Nanobody design against a Paenibacillus peptidase-domain protein

The target is a Paenibacillus protein containing a peptidase S24/S26A/S26B/S26C domain, and the sequence used may be just one domain of it. The site combines a helix face, carrying both hydrophobic and charged side chains, with neighboring strands and loops.

Target sequence: MVRNELAVIIAKVIENRGSIDVTCYGDAMFPLLRDGNVTTFVRVREEELQIGDVCLFETNEGHLLLYRMIDIDDEQQPAMYTFRGDTCDIPQQPVTFSHIIGKLKAVHRDGKVLYVNHWRSRLLEAAVLQIPFWSKFSRWMANRRYDRASAI

Starting nanobody (VHH, 118 residues): EVQLVESGGGLVQPGGSLTLSCAASGFTIRGYVLAWYRQAPGKKRELVAGVLTNGEALYMDSVKGRFTISRDNAKNSVYLQMNSLRAEDTAVYYCAAFIVSRDGNDYWGQGTLVTVSS

Predicted starting complex, target first:
Amino acid sequence: MVRNELAVIIAKVIENRGSIDVTCYGDAMFPLLRDGNVTTFVRVREEELQIGDVCLFETNEGHLLLYRMIDIDDEQQPAMYTFRGDTCDIPQQPVTFSHIIGKLKAVHRDGKVLYVNHWRSRLLEAAVLQIPFWSKFSRWMANRRYDRASAI
Amino acid sequence: EVQLVESGGGLVQPGGSLTLSCAASGFTIRGYVLAWYRQAPGKKRELVAGVLTNGEALYMDSVKGRFTISRDNAKNSVYLQMNSLRAEDTAVYYCAAFIVSRDGNDYWGQGTLVTVSS
């Protein structure tokens, strides 16, 4: 396994303190996460993981990503977890629990805190998991916001 | 061009102090986790200290209480204050910047040598 140095740092902070605040960039989790949002991650136990959770994890290639869990394959040992960005069509290759560093608890945006268990986040989660082509629509929406912002 | 440039290394006696600086150019450090690593001769590179985007710091056990990491987003720089230096602190020190982003790159400096010797 290729070891991401940031993942090592984040895991140590979570181990020592139970949580970490990290600034995230990119549109892969639009509209839950927007570029520059501060995100709170908490320690996660394997038995607490559920499809729909948004996790910080390390890919087999050593990239550190923050995506939504879309599948759990626990018919093999060890169990395998599959993540995909909300605006992405193609999921990442499955990983074991050892690659999962933390679970998203909250997003800080515009002086407000959005908890992931809020009903609006649950609706978005359901849309992402159940509506065909939602990732295409959300990526199109994210690109329109970016294009308008960068047209200055 | 993106660069991290370390400075402040040199020869110092045991018990002495030294301040390392790392200046970033070509990008802003604001969104990055910043860290200092060191590599002693014949050993693997190891994390010494890190500072998060919110200014929170962490340290390896052997440097706690002696080293202080800090960041200055306005000057686009990260610092390592090293006090009570020991011979075992002799190493090449590297500055690094890391980000949580699919499209972001991690950046490393070229290193600055710190020698602690009588």

Nothing here is measured experimentally: all structures and binding effects are computational predictions. Numbering runs sequentially along each chain, not by an antibody scheme. Target residues are labeled as such, and all others belong to the nanobody. Each design mutates the parent sequence, meaning the best one so far.

Design 1. A35W+V100F enlarges two side chains: A35 in CDR1 grazes target I9, and V100 in CDR3 rests against target V22 and C24. Predicted affinity falls sharply, and the starting sequence stays. No reliable binding pose emerges. One or both aromatic rings may be too bulky for the space available.

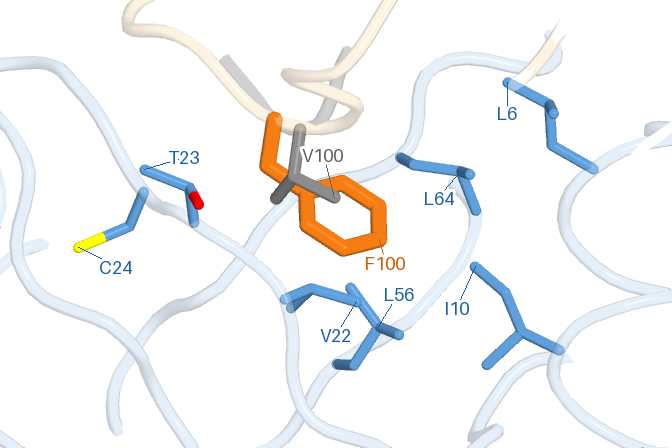
V100F is shown near target L6, V22 and C24, with the old side chain gray, the new one orange and target residues blue. In every panel, a dashed line is a polar contact in that particular model; only those that persist from model to model count as bonds in the text.

Design 2. In A57L+I99H, the original CDR2 alanine hydrogen-bonds through its backbone to target R17, and the CDR3 isoleucine lies against target Y25. The pair is disfavored by the calculation and dropped. The nanobody's placement is uncertain, although a more polar histidine could be a poorer partner for the tyrosine ring.

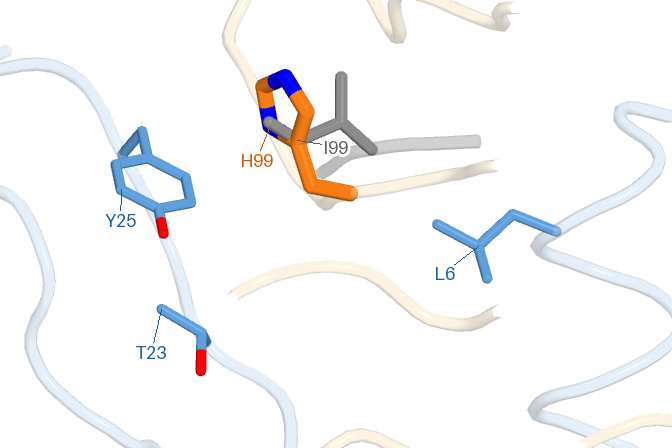
I99H is shown with target L6, T23 and Y25.

Design 3. E56A+I99L+V100M replaces a CDR2 glutamate salt-bridged to target R17, plus the CDR3 pair touching target Y25, V22 and C24. It ranks worse and is set aside. The model cannot place this variant with confidence. Alanine cannot form the salt bridge, which is one plausible cost.

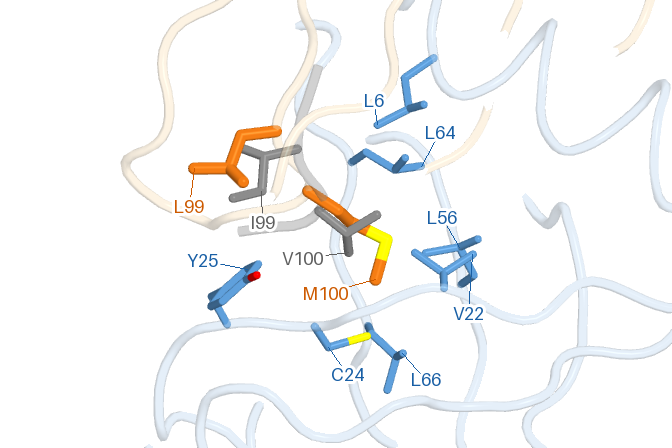
V100M and I99L appear beside target V22, C24, Y25 and L64.

Design 4. I99L+V100L+G104N changes the same CDR3 pair, against target Y25, V22 and C24, and a glycine with no stable contact. Computed binding goes up greatly, and this becomes the parent sequence. L99 stays on target Y25. L100 keeps valine's partners, reaches target L6, L56 and L64, and makes a backbone-to-backbone hydrogen bond with target Y25. N104 brushes target N4 and L64, L58 gains target I9, and R102 loses its packing against target L65. Leucine at 100 probably fills a hydrophobic pocket better than valine, though no mutation is tested alone.

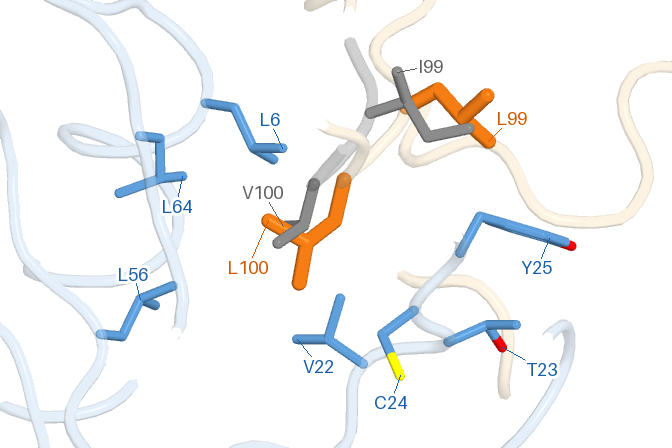
V100L and I99L are drawn among target L6, V22, C24, Y25, L56 and L64.

Design 5. N54F+L100K+N104R alters the pocket leucine and two lightly engaged asparagines, N54 by target D21 and N104 by target N4 and L64. The design ranks far worse and is discarded. There is no trustworthy pose to inspect, but burying lysine's charge among hydrophobic side chains would likely be costly.

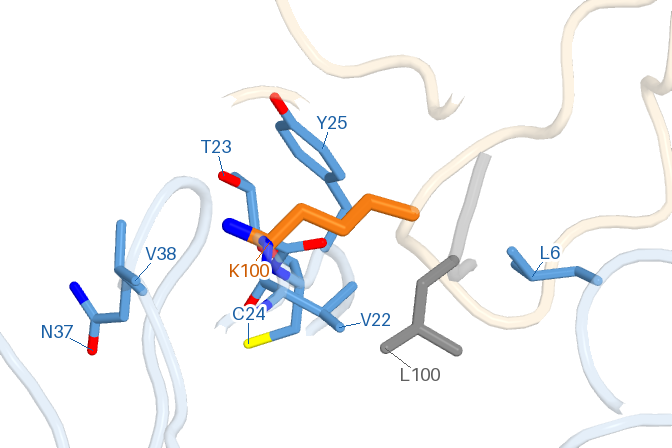
L100K is overlaid on the parent sequence's pose, near target L6, V22, C24 and Y25.

Design 6. A57T+N105I changes a CDR2 and a CDR3 residue, neither in steady contact with the target in the parent sequence. Predicted affinity rises, and both mutations carry forward. The T57 backbone hydrogen-bonds to target R17, as alanine's did at the start, while I105 finds no stable partner. T53 now packs against target T23, and N104 meets target H63 and bonds to the backbone of target L64. The benefit may be indirect, through how the loops sit.

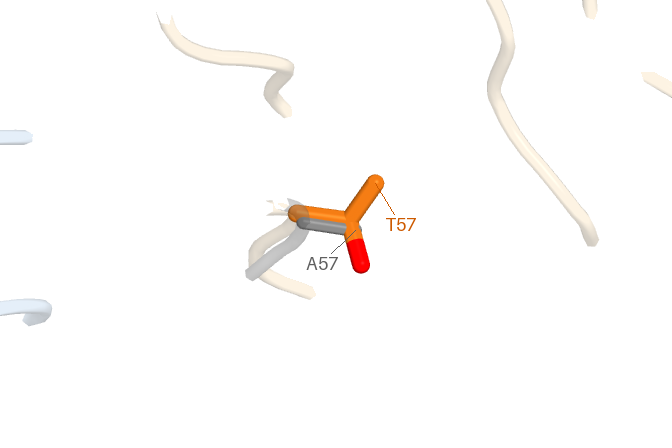
A57T is shown with no target residue close enough to draw.

Design 7. In R30S+D103N+N104Q, the first two residues lack stable contacts, while N104 lies against target H63 and L64 and bonds to the latter's backbone. The calculation strongly disfavors the combination, so the parent sequence stands. The pose shifts: Q104 only grazes target L6, N103 makes faint contacts, and S30 stays free. V33 leaves target L6 and I9, despite new helix contacts such as a salt bridge from R45 to target E5. Glutamine's extra methylene may misplace the amide that held the target backbone.

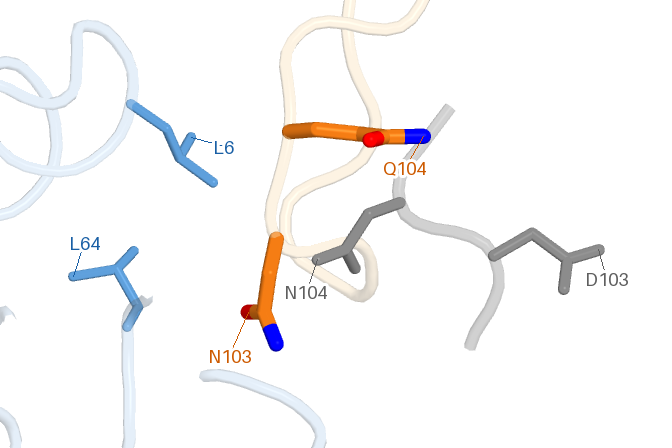
N104Q and D103N appear near target L6 and L64, with the old nanobody overlaid on the new pose.

Design 8. T53Y+R102D replaces a CDR2 threonine that touches and hydrogen-bonds to target T23, and a CDR3 arginine skimming target Y25, D27, L65 and Y67. It ranks better and becomes the parent sequence. Y53 spreads over target D21, T23 and V38, while D102 sits against target G26 and bonds to the backbone of target D27 and A28. The G31 backbone gains a bond to target T23 and L100 reaches target F41, though L52 leaves target V13. Both mutations could contribute: a ring covers more strand surface, and a short carboxylate suits a loop's backbone NH groups.

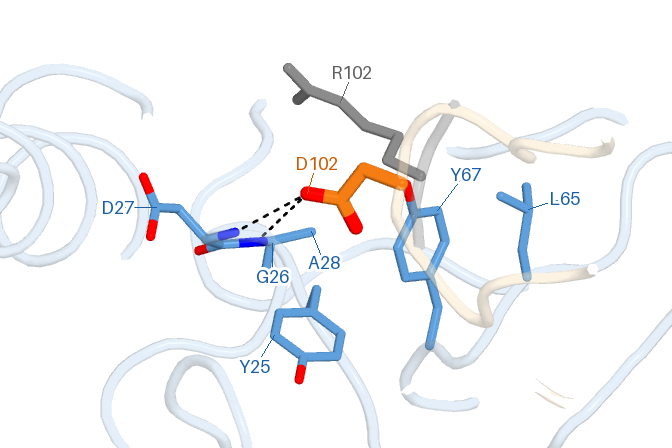
R102D is shown beside target Y25, G26, D27, A28, L65 and Y67.

Design 9. F27S+D102T changes a CDR1 phenylalanine lightly touching target I152 and the aspartate holding the backbone of target D27 and A28. Computed binding goes down, and neither mutation is kept. S27 has no steady partner, T102 merely brushes target Y25, A28 and Y67, and framework M60 loses target K12. A neutral hydroxyl probably cannot replace the carboxylate's hydrogen bonds.

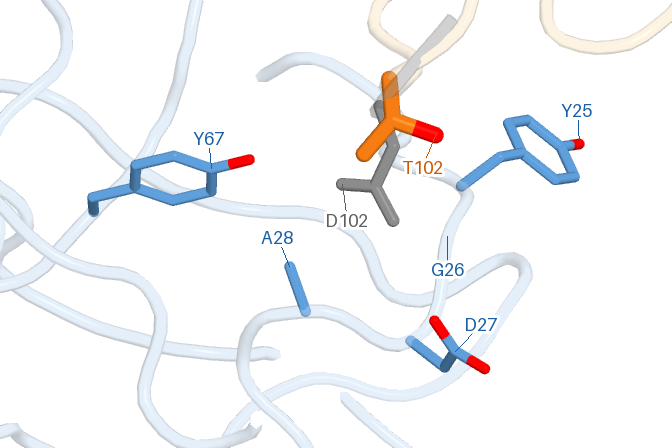
D102T is drawn with target Y25, G26, D27, A28 and Y67.

Design 10. In Y32L+L58K, the original CDR1 tyrosine rests on target I152, and the CDR2 leucine lies across target helix residues I9, K12 and V13. Predicted affinity falls steeply, leaving the parent sequence in place. No dependable complex is predicted. K58 is a reasonable suspect, since it would put positive charge on a hydrophobic patch beside target K12.

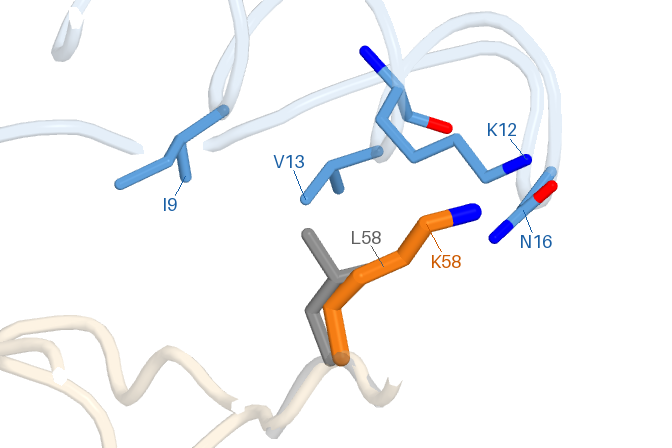
L58K is superimposed on the parent sequence's pose, by target I9, K12, V13 and N16.

Design 11. E56D+F98N shortens the acid paired with target R17 and replaces the CDR3 ring covering target E5, L6 and I9. The design is disfavored by the calculation and is not adopted. D56 keeps the salt bridge without the packing, and N98 retains only target L6. Framework Y37 loses its hydrogen bond to target E5, and M60 leaves target K12. Thinner coverage of the helix likely explains the decline.

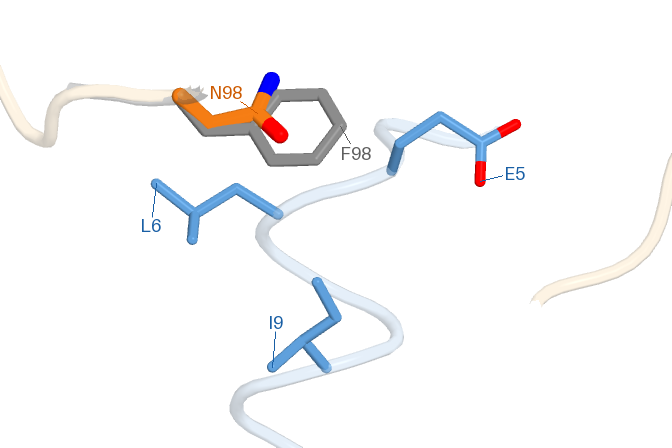
F98N appears against target E5, L6 and I9.

Design 12. Y53L+N104S changes the tyrosine on target D21, T23 and V38, and the asparagine that touches target H63 and bonds to target N4 and the L64 backbone. It ranks worse, so the parent sequence continues. L53 contacts target V22 and T23, and S104 keeps only the backbone bond. G31 loses target T23 and L58 loses target I9, although other contacts form, including R45 with target E5. Both smaller side chains may fit their sites less completely.

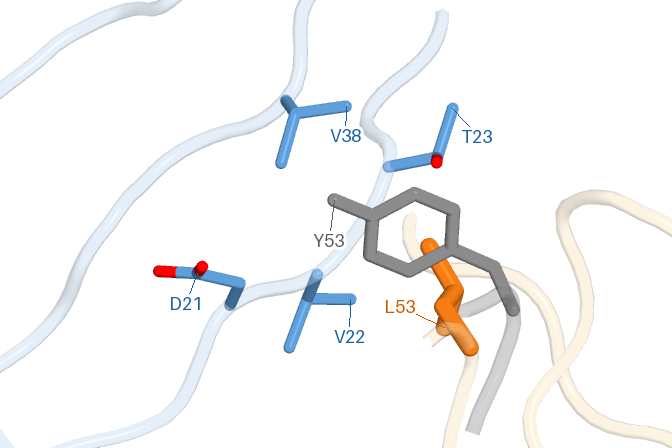
Y53L is shown over target D21, V22, T23 and V38.

Design 13. I29V+Y32M+T57W alters two CDR1 residues at target I152, with I29 only just touching it, and the threonine whose backbone bonds to target R17. Computed binding is essentially unchanged, and the parent sequence is retained. V29 has no stable contact, M32 grazes target T23, and W57 preserves the backbone bond. That bond needs no particular side chain, which may explain why even tryptophan is tolerated.

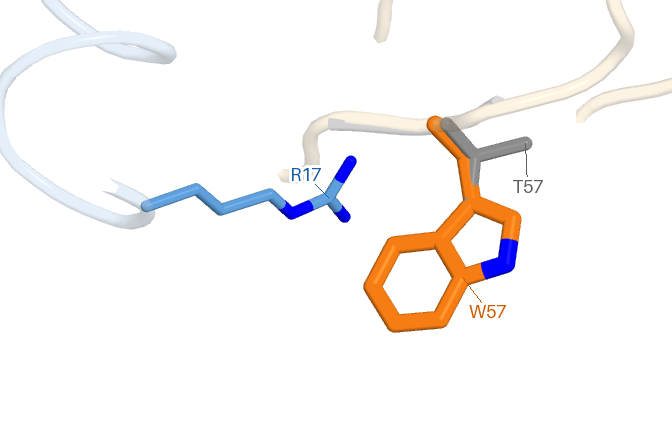
T57W is drawn near target R17.

Design 14. V33E+E56Q+D102L replaces the CDR1 valine on target L6 and I9, the glutamate paired with target R17, and the aspartate bonded to target D27 and A28. It ranks far worse and is dropped. The pose is too uncertain to assign contacts. Each mutation could hurt: E33 brings charge to a hydrophobic surface, Q56 cannot form a salt bridge, and the L102 side chain cannot accept hydrogen bonds.

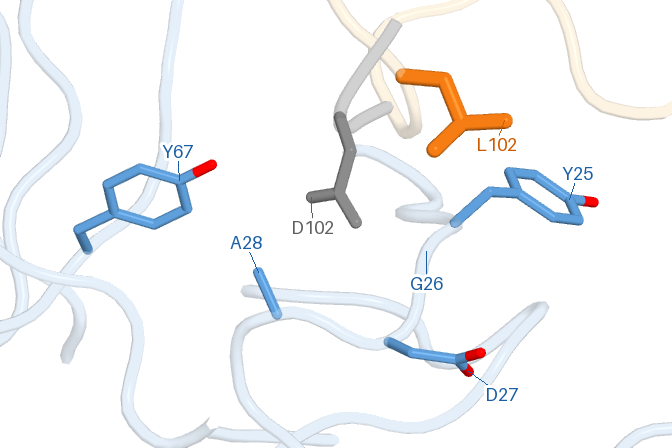
D102L is overlaid on the parent sequence's pose, beside target G26, D27 and A28.

Design 15. T28Y+Y32H changes two CDR1 residues that both lie against target I152. Predicted affinity holds about level, and the mutations are not carried forward. Neither new side chain makes a steady contact, suggesting that touching the last residue of the target chain contributes little.

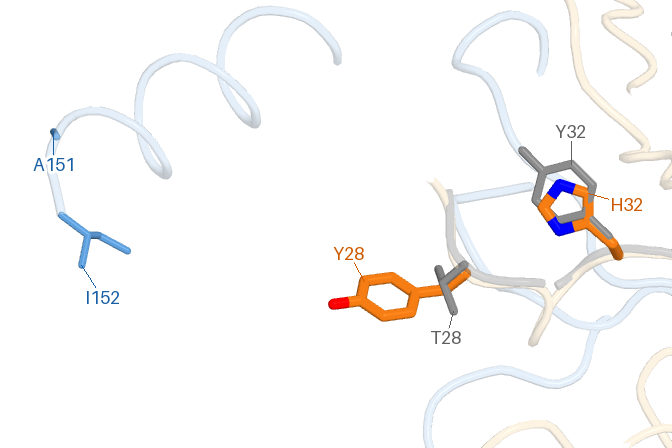
Y32H and T28Y appear with target A151 and I152.

Design 16. In S101G+N104D, the original CDR3 serine rests on target Y25, and the asparagine engages target N4, H63 and L64. The design ranks about the same, so the parent sequence remains. G101 skims target Y25 and L64. D104 keeps the bond to the target L64 backbone and hydrogen-bonds to target H63 in place of target N4. Aspartate has asparagine's reach, which may matter more here than neutrality.

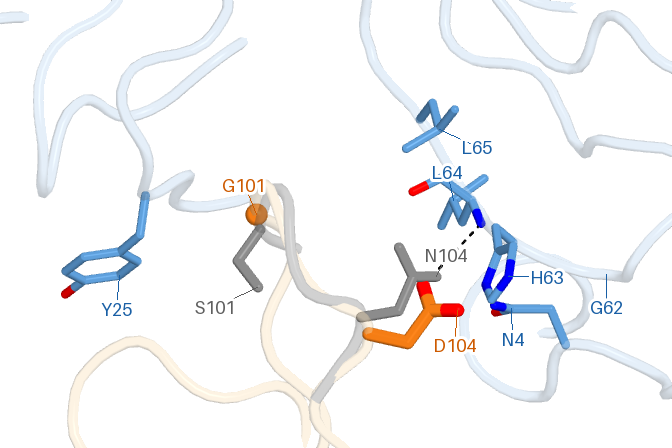
N104D and S101G are shown near target N4, Y25, H63 and L64.

The best sequence overall is design 8, which carries T53Y+A57T+I99L+V100L+R102D+G104N+N105I. It ranks far better than the start, and its interface is predicted with confidence.

Final nanobody: EVQLVESGGGLVQPGGSLTLSCAASGFTIRGYVLAWYRQAPGKKRELVAGVLYNGETLYMDSVKGRFTISRDNAKNSVYLQMNSLRAEDTAVYYCAAFLLSDDNIDYWGQGTLVTVSS

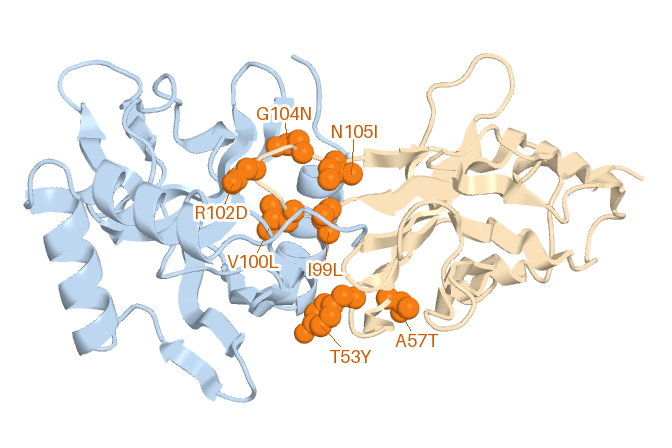
The whole final complex shows the target in pale blue, the nanobody in pale orange and side chains that differ from the start as orange spheres.

Because mutations always come in groups, preferences at single positions are inferences. In CDR3, the predictions favor leucine at 100, in the pocket formed by target V22, C24, F41, L56 and L64, with an aliphatic residue at 99 against target Y25. They also favor short polar groups that bond to the target backbone: aspartate at 102, and asparagine or aspartate at 104.

Along the target helix, the predictions favor hydrophobic V33, L47, L58 and F98 around target I9, flanked by Y37 bonding to target E5 and E56 pairing with target R17. Tyrosine at 53 suits the strand surface around target T23. Positions 28, 29, 32 and 101 look more permissive, and 57 accepts threonine or tryptophan.

The calculations argue against charge at 33, 58 or 100, large aromatics at 35 and 100 together, a small polar residue at 98, losing the acid at 56 or 102, and lengthening or shortening the side chain at 104.